The target is an HPr domain-containing protein from Planctomycetota.

Target sequence: MESAWGSTEVEWFDKFMNVGELSRMSEQTGPLRRRVTIRNRAGLHARAASLVRDTVLKHRCRVTLIKAEDPSASLNGAPRADGTSVIEMLSLGAMEGEPLIIEAEGEEAPQVLDALERLVECKFWEDDFAPESQQTFPG

Starting minibinder sequence: SNKLSIEYLEFNVEEDREYLEELEEEMREDDSKDPEERKILRAKYEDNKETYEKLVRILEERKNQ

The two are predicted to dock like this:
Amino acid sequence: MESAWGSTEVEWFDKFMNVGELSRMSEQTGPLRRRVTIRNRAGLHARAASLVRDTVLKHRCRVTLIKAEDPSASLNGAPRADGTSVIEMLSLGAMEGEPLIIEAEGEEAPQVLDALERLVECKFWEDDFAPESQQTFPG
Amino acid sequence: SNKLSIEYLEFNVEEDREYLEELEEEMREDDSKDPEERKILRAKYEDNKETYEKLVRILEERKNQ
Repeated sequence: MESAWGSTEVEWFDKFMNVGELSRMSEQTGPLRRRVTIRNRAGLHARAASLVRDTVLKHRCRVTLIKAEDPSASLNGAPRADGTSVIEMLSLGAMEGEPLIIEAEGEEAPQVLDALERLVECKFWEDDFAPESQQTFPG
Repeated sequence: SNKLSIEYLEFNVEEDREYLEELEEEMREDDSKDPEERKILRAKYEDNKETYEKLVRILEERKNQ
């Protein structure tokens, strides 16, 4: 009587609690990814990479730039650069028109992705944006 | 196959040298009494100087191969 019902309820309750915890943990294990396209004529050159580094250092986050097109696909073997290393970012060879995946992991990952996407969209404050955007930079 | 060309490395070395000159001029012109702005500018200069020196070394190594 009591053993059949009590045992079933305890097992059911424990199982649900454990499954819920595991599900929440697995949802938080992946980094966030954002695709951008290089828009300035000089590409991801030294000055542009310095702007990326400055932006990343303002956030509690780790950032990796990956030379690839699709953030949901396997990125195995794609060239990667630490977002705080200008030399590594230069080595990507990312030129105008080329896509990059910005991968961010940490407390401020959404914020740094938004800031970096804006930086790329504004052409690193080069070319068309130098006269107007100079007064509100850095972002 | 995706390595930076010598020409692109030369471009980046020269661009970074010019940027260092801009930062040096900015530091000379900063008569302002804002210590925080001056500290930020100095840090930016030092970071870019380190990058410049590394780029020069990489360019020299590439030219010797």

All structures and changes in binding described here are computational predictions, not laboratory measurements.

## Design 1: position 48

N48G lowers predicted affinity relative to the parent, meaning the best design so far, here the starting sequence. N48, on the binder's second helix, hydrogen bonds to target S50. Glycine has no side chain to offer and also tends to loosen helices, so either effect could be responsible. The variant cannot be placed reliably on the target, and the mutation is dropped.

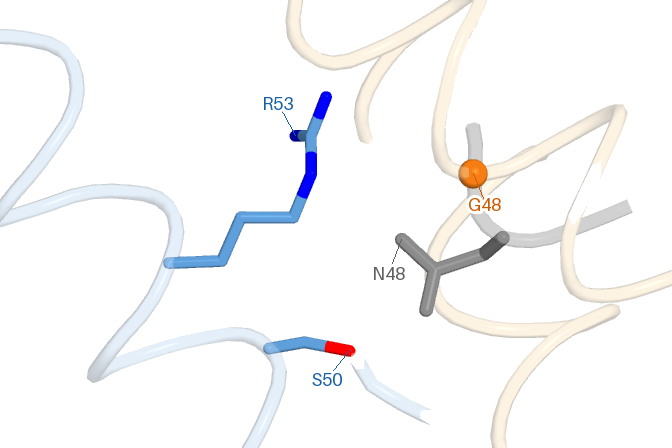
N48G near target S50 and R53, with the old side chain in gray, the new residue in orange and target residues in blue. Here and below, any dashes link polar atoms that lie close in one sampled model; the discussion ignores those that don't recur across predictions.

## Design 2: positions 15 and 55

E15Q/L55Q is expected to be a weaker binder and is set aside. In the parent, E15 on the first helix lies against target H45, while L55 on the second meets target I87 and L90. Polar glutamine is plausibly a poor partner for those hydrophobic residues, but the variant's binding geometry is uncertain and neither mutation is tested alone.

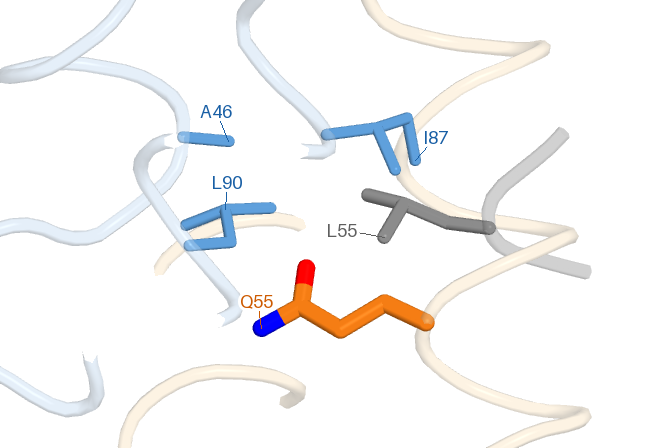
L55Q with target A46, I87 and L90.

## Design 3: positions 16 and 48

D16L/N48D is predicted to bind better and becomes the parent. Binder D16 has no consistent partner, whereas leucine rests against target A46, a suitably nonpolar neighbor. At binder position 48, a hydrogen bond to target S50 gives way to a salt bridge with target R53.

Elsewhere, binder E15 and D47 gain salt bridges to target R47 and R53, respectively, and binder Y8 gains a hydrogen bond to the backbone of target L44. Both mutations make chemical sense, but their contributions cannot be separated.

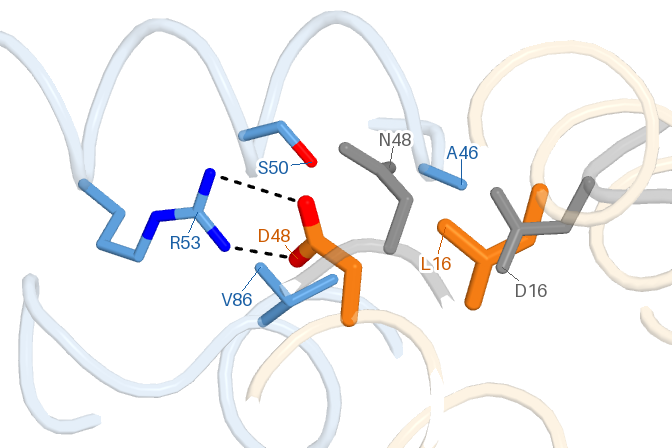
D16L and N48D with target A46, S50, R53 and V86.

## Design 4: positions 11, 16 and 22

F11W/L16D/E22F leaves predicted affinity about the same, so the parent stays. Binder W11 covers target A42 and H45 as phenylalanine does, D16 only grazes target A46 and R47, and F22 gives up the salt bridge to R47. Binder E15 also loses its contacts with target H45 and R47, and binder Y8 its bond to target L44. The contacts do not explain why these losses are tolerated.

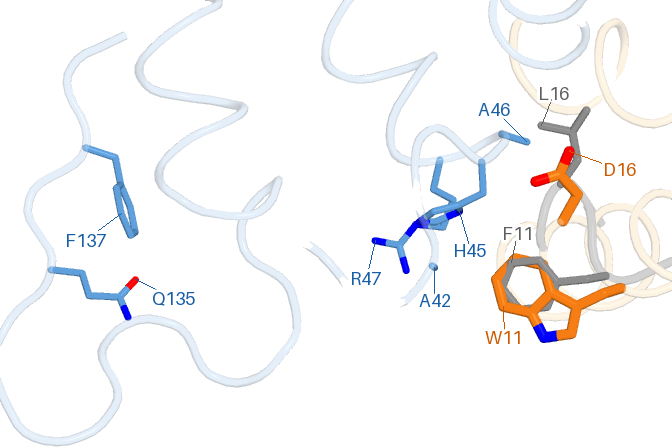
F11W and L16D with target A42, H45, A46 and R47.

## Design 5: position 12

N12T is computed to be strongly unfavorable and is discarded. In the parent, N12 on the first helix nestles among target H45, A46 and L90 and hydrogen bonds to the A46 backbone. Threonine is also polar, but it is shorter and branches close to the main chain, so it probably cannot reproduce that geometry. No dependable arrangement of the complex emerges.

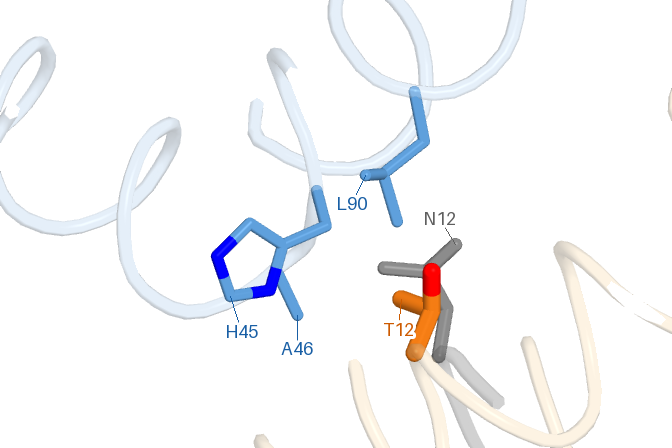
N12T beside target H45, A46 and L90.

## Design 6: position 23

With L23Q, predicted affinity is higher, and the mutation is carried forward. Neither leucine nor glutamine at this first-helix position keeps a consistent contact with the target, so direct contacts do not explain the gain. An indirect effect on how the binder's helices sit is possible.

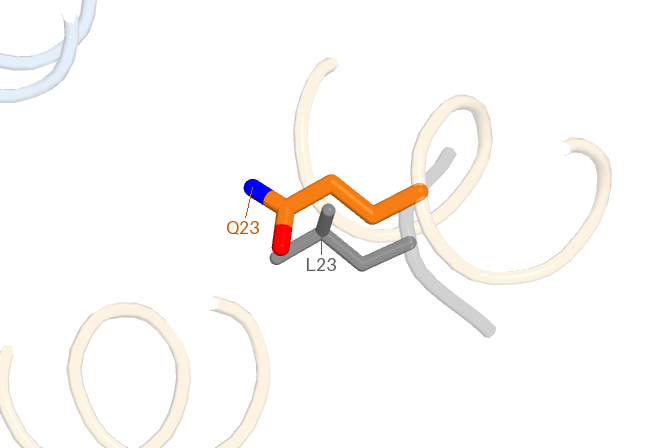
L23Q on the binder, with no target residue close enough to be drawn.

## Design 7: positions 11, 19 and 26

F11S/Y19N/E26M is predicted to bind worse, leaving the parent in place. Binder F11 lies against target A42 and H45, and binder Y19 against target R47 and S50; their smaller replacements hold neither patch. Position 26 has no lasting contact before or after. Binder E15 gains hydrogen bonds to target H45 and the R47 backbone, but both it and binder E22 lose their salt bridges to R47. Lost aromatic surface and lost charge pairing may each contribute.

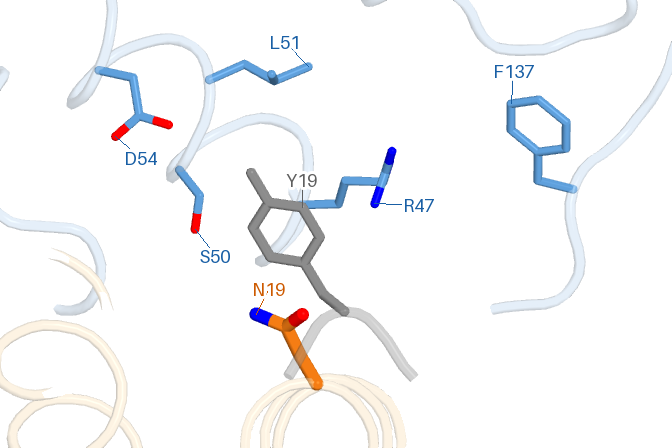
Y19N with target R47, S50, L51 and D54.

## Design 8: position 54

K54L is predicted to destabilize the complex and is not kept. Both side chains touch target I87 from the second helix, and leucine might seem the more natural partner for isoleucine. However, nearby binder T51 loses its contact with target V86, suggesting that branched leucine disturbs a fit that flexible lysine allows.

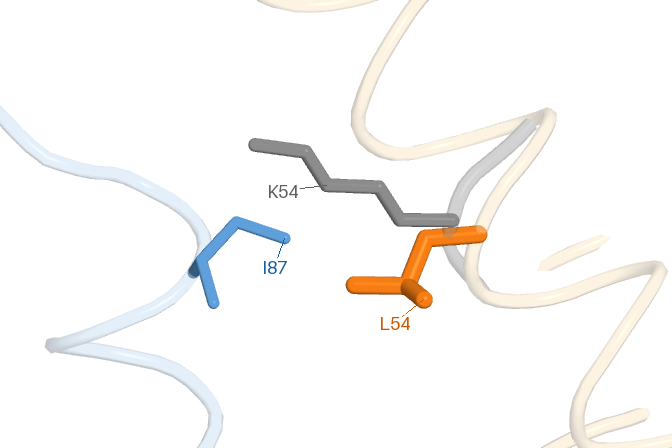
K54L next to target I87.

## Design 9: positions 8, 22 and 44

Y8E/E22A/K44R has much lower predicted affinity and is rejected. In the parent, Y8 hydrogen bonds to the backbone of target A42 and H45 and leans on H45 and M95; glutamate only brushes M95. Binder A22 cannot form a salt bridge with target R47, and binder E15 loses its bridge too. Binder R44 does pair with target D54, but also brings positive charge close to target R53. Any of these mutations could contribute to the decline.

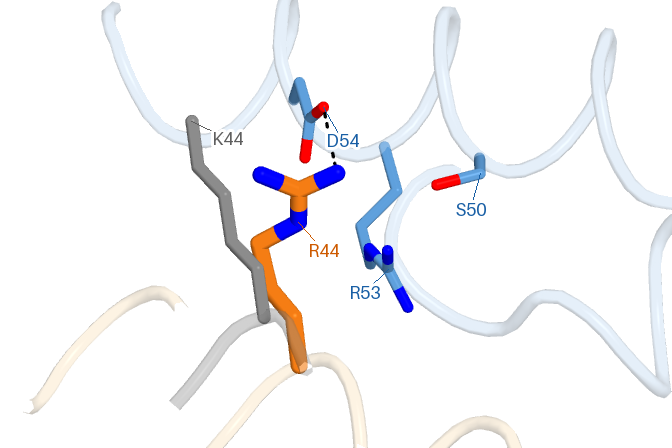
K44R with target S50, R53 and D54.

## Design 10: positions 15 and 18

E15Y/E18Q is expected to be a far weaker binder, so the parent stands. Binder E15 forms a salt bridge with target R47, and binder E18 sits at the edge of that arginine's reach. Neutralizing both probably weakens the attraction to R47, and tyrosine adds bulk as well. The variant's placement is too uncertain to reveal new contacts.

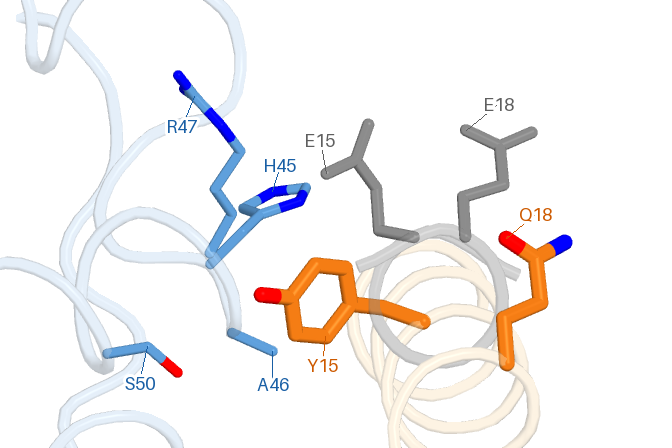
E15Y and E18Q with target H45, A46, R47 and S50.

## Design 11: positions 12 and 51

N12W/T51A is predicted to destabilize the complex greatly and goes no further. A large indole replaces binder N12, which fits against target H45 and bonds to the A46 backbone. Alanine trims binder T51 where it meets target V86 and I87. No reliable bound structure results. Disruption at position 12 would agree with the N12T result, although T51A may add to it.

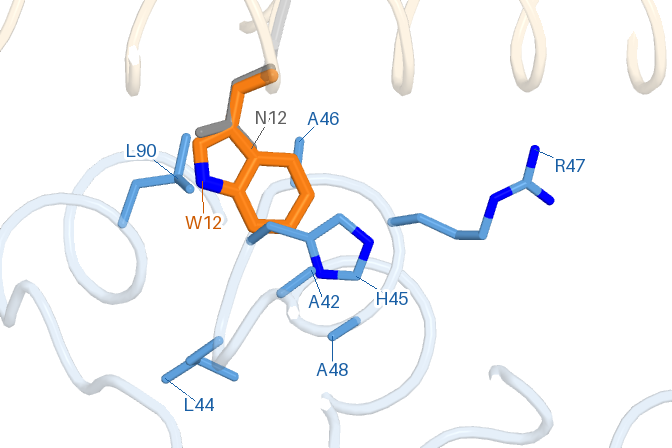
N12W laid onto the parent's pose, with target L44, H45, A46 and L90.

## Design 12: positions 15 and 22

Predicted affinity falls sharply with E15W/E22D, and neither mutation is retained. Both parent glutamates form salt bridges with target R47. Tryptophan removes one charge, while aspartate keeps the other on a shorter side chain that may not reach. This remains an inference, since the variant finds no well-defined position on the target.

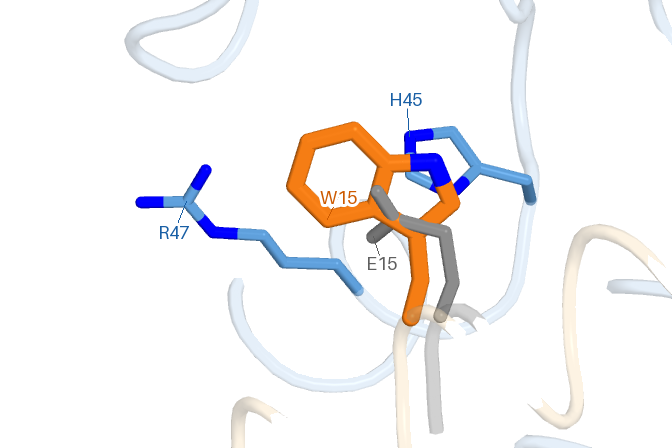
E15W beside target H45 and R47.

## Design 13: positions 11 and 15

F11E/E15Y is predicted to bind much worse and is dropped. The binder loses the ring that meets target A42 and H45 and the carboxylate that pairs with target R47, and its docking becomes uncertain. It still has an aromatic and an acidic residue at these two positions, which suggests that their placement matters more than net charge.

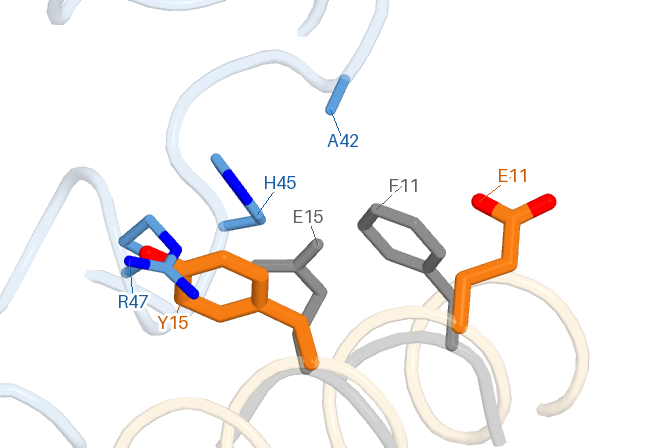
F11E and E15Y laid onto the parent's pose, with target A42, H45 and R47.

## Design 14: positions 11 and 22

F11L/E22Y is computed to be highly unfavorable, and the parent is unchanged. Leucine keeps binder position 11 hydrophobic but offers no flat ring to target A42 and H45. Tyrosine cannot replace binder E22's salt bridge to target R47. Because design 4 tolerates an aromatic at position 22, losing that bridge may not be the whole explanation, and there is no trustworthy structure to settle it.

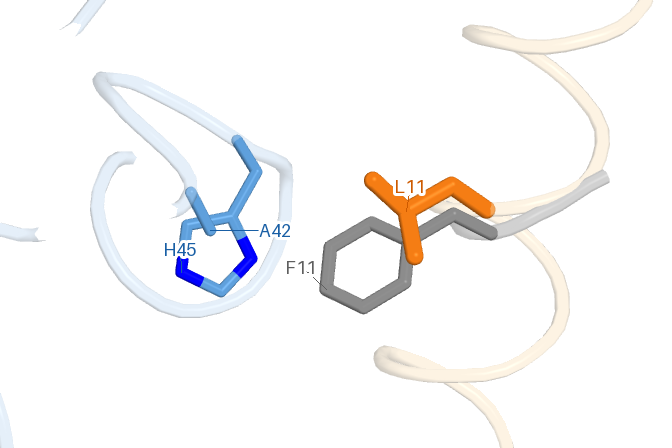
F11L with target A42 and H45.

## Design 15: positions 19, 44 and 47

Y19Q/K44N/D47Q is expected to be a stronger binder and becomes the parent. Binder Q19 hydrogen bonds to target S50, where tyrosine simply rests against R47 and S50. Binder position 44 shifts its contact from target D54 to R53. Binder Q47 exchanges aspartate's salt bridge for hydrogen bonds to target R53 and the backbone of T84 and V86. An amide can both donate and accept hydrogen bonds, which may suit this mixed site.

Binder E15 also gains hydrogen bonds to target H45 and the A46 backbone, while binder F11 loses touch with target A42 and binder D48 loses a hydrogen bond to target S50. The gain belongs to the three mutations together.

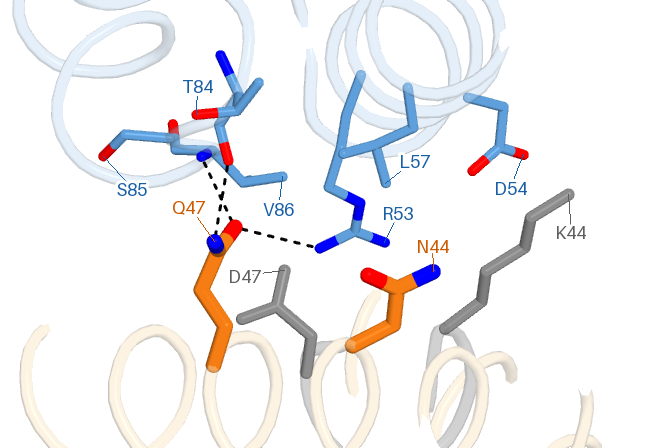
K44N and D47Q with target R53, D54, T84 and V86.

## Design 16: positions 4, 22 and 55

For L4T/E22Y/L55Y, predicted affinity is far lower, and the set is discarded. Binder L4, in a loop, only skims target L90 and G93. Binder E22 pairs with target R47, and binder L55 sits against target I87. Lost charge at 22 and crowding at 55 are plausible causes, but the variant cannot be positioned well enough to distinguish them.

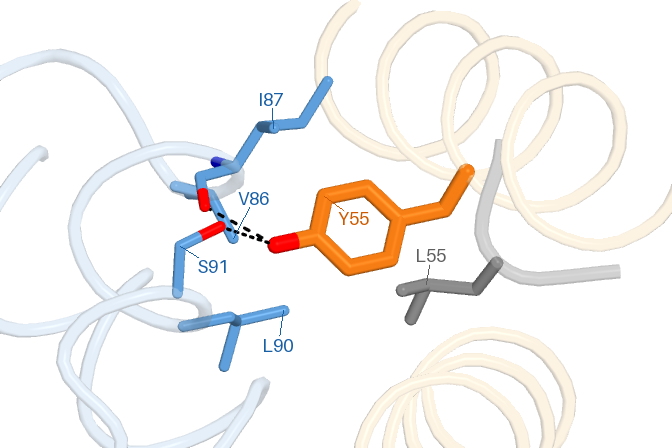
L55Y with target V86, I87, L90 and S91.

## Design 17: position 12

N12G is predicted to bind far worse and is not adopted. Binder N12 touches target H45 and hydrogen bonds to the A46 backbone, whereas glycine makes no lasting contact. Glycine may also weaken the helix, but together with N12T, this points to a need for asparagine's particular shape and hydrogen bonding.

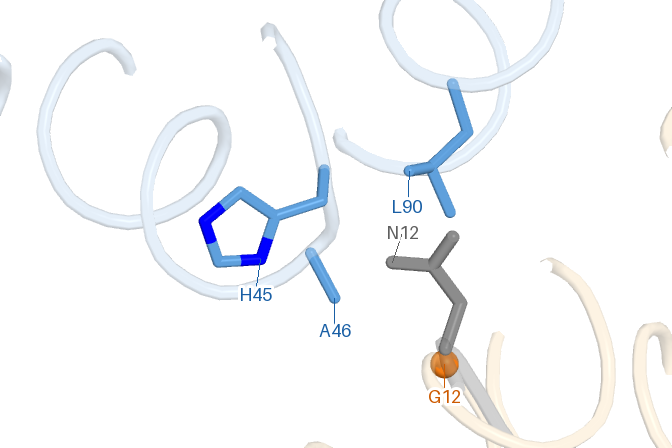
N12G near target H45, A46 and L90.

## Design 18: positions 44 and 62

N44K/R62K is computed to be unfavorable, so the parent is retained. Binder K44 keeps the contact with target R53 and adds a salt bridge to target D54, while binder position 62 has no regular partner in either form. Elsewhere, binder E15 no longer lies against target R47. Positive charge beside R53 may offset the new bridge, though an effect of R62K cannot be excluded.

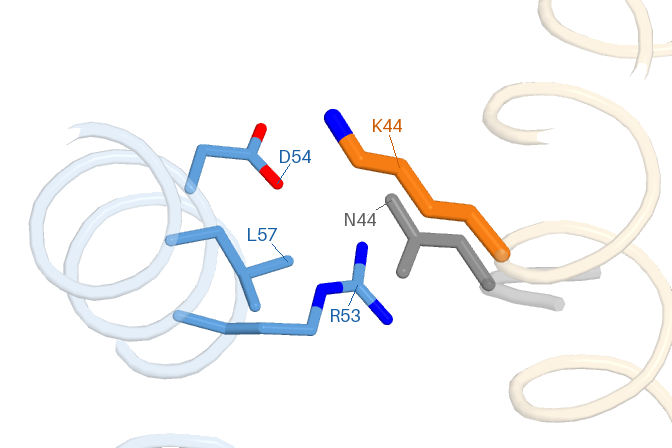
N44K with target R53, D54 and L57.

## Design 19: position 11

F11H makes no appreciable difference to predicted affinity, and the parent keeps phenylalanine. Binder F11 rests on target H45, while histidine makes only glancing contact with target A42 and H45. Along with tryptophan in design 4, this suggests that several flat rings can serve here.

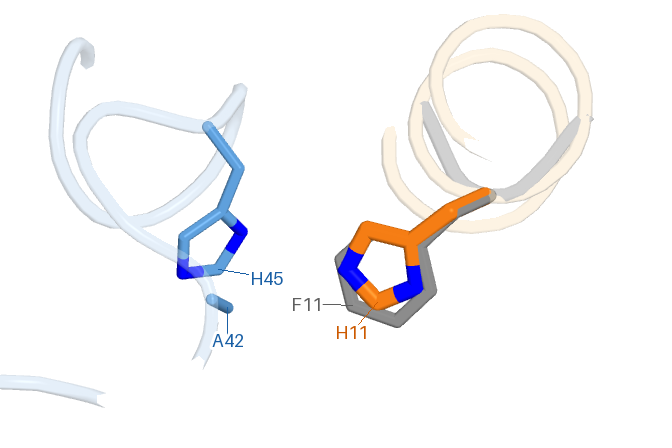
F11H beside target A42 and H45.

## What this target wants from a binder

The best design overall is design 15, which carries D16L/Y19Q/L23Q/K44N/D47Q/N48D. It is predicted to bind far better than the starting sequence, and its interface is modelled with confidence.

Final sequence: SNKLSIEYLEFNVEELREQLEEQEEEMREDDSKDPEERKILRANYEQDKETYEKLVRILEERKNQ

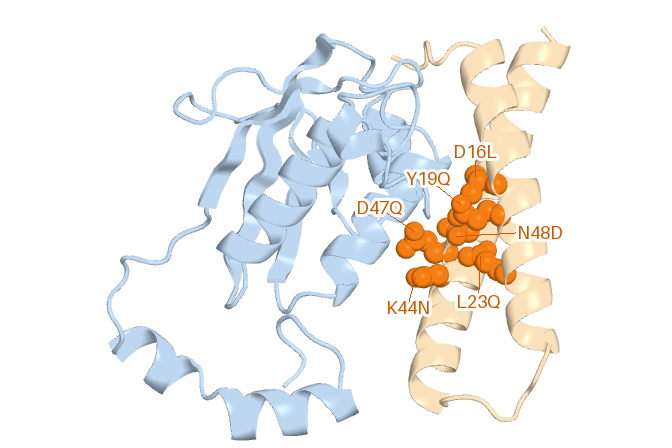
The whole final complex, with the target in pale blue, the binder in pale orange and side chains that differ from the start as orange spheres.

On the binder's first helix, the predictions most clearly favor asparagine at 12, bonded to the backbone of target A46. Around it, they favor an aromatic ring at 11 against target H45, and glutamate at 15 reaching target H45, A46 and R47. Binder E18 and E22 supply salt bridges to target R47. The best design also places Y8 against target M95, L16 against target A46 and Q19 within bonding reach of target S50, although these positions are only changed in combinations. Glutamine at 23 is favored without a direct contact.

On the second helix, the predictions favor neutral amides and an acid around target R53: binder N44, Q47 and D48, with Q47 also bonding to the backbone of target T84 and V86. Further along, binder T51 and L55 cover hydrophobic target I87, and lysine is preferred to leucine at 54.

The predictions argue against replacing binder N12 or putting glycine at 48. With less certainty, because the mutations come in groups, they also disfavor bulky aromatics at 15, nonaromatic residues at 11, glutamate at 8, positive charge at 44, and glutamine or tyrosine at 55.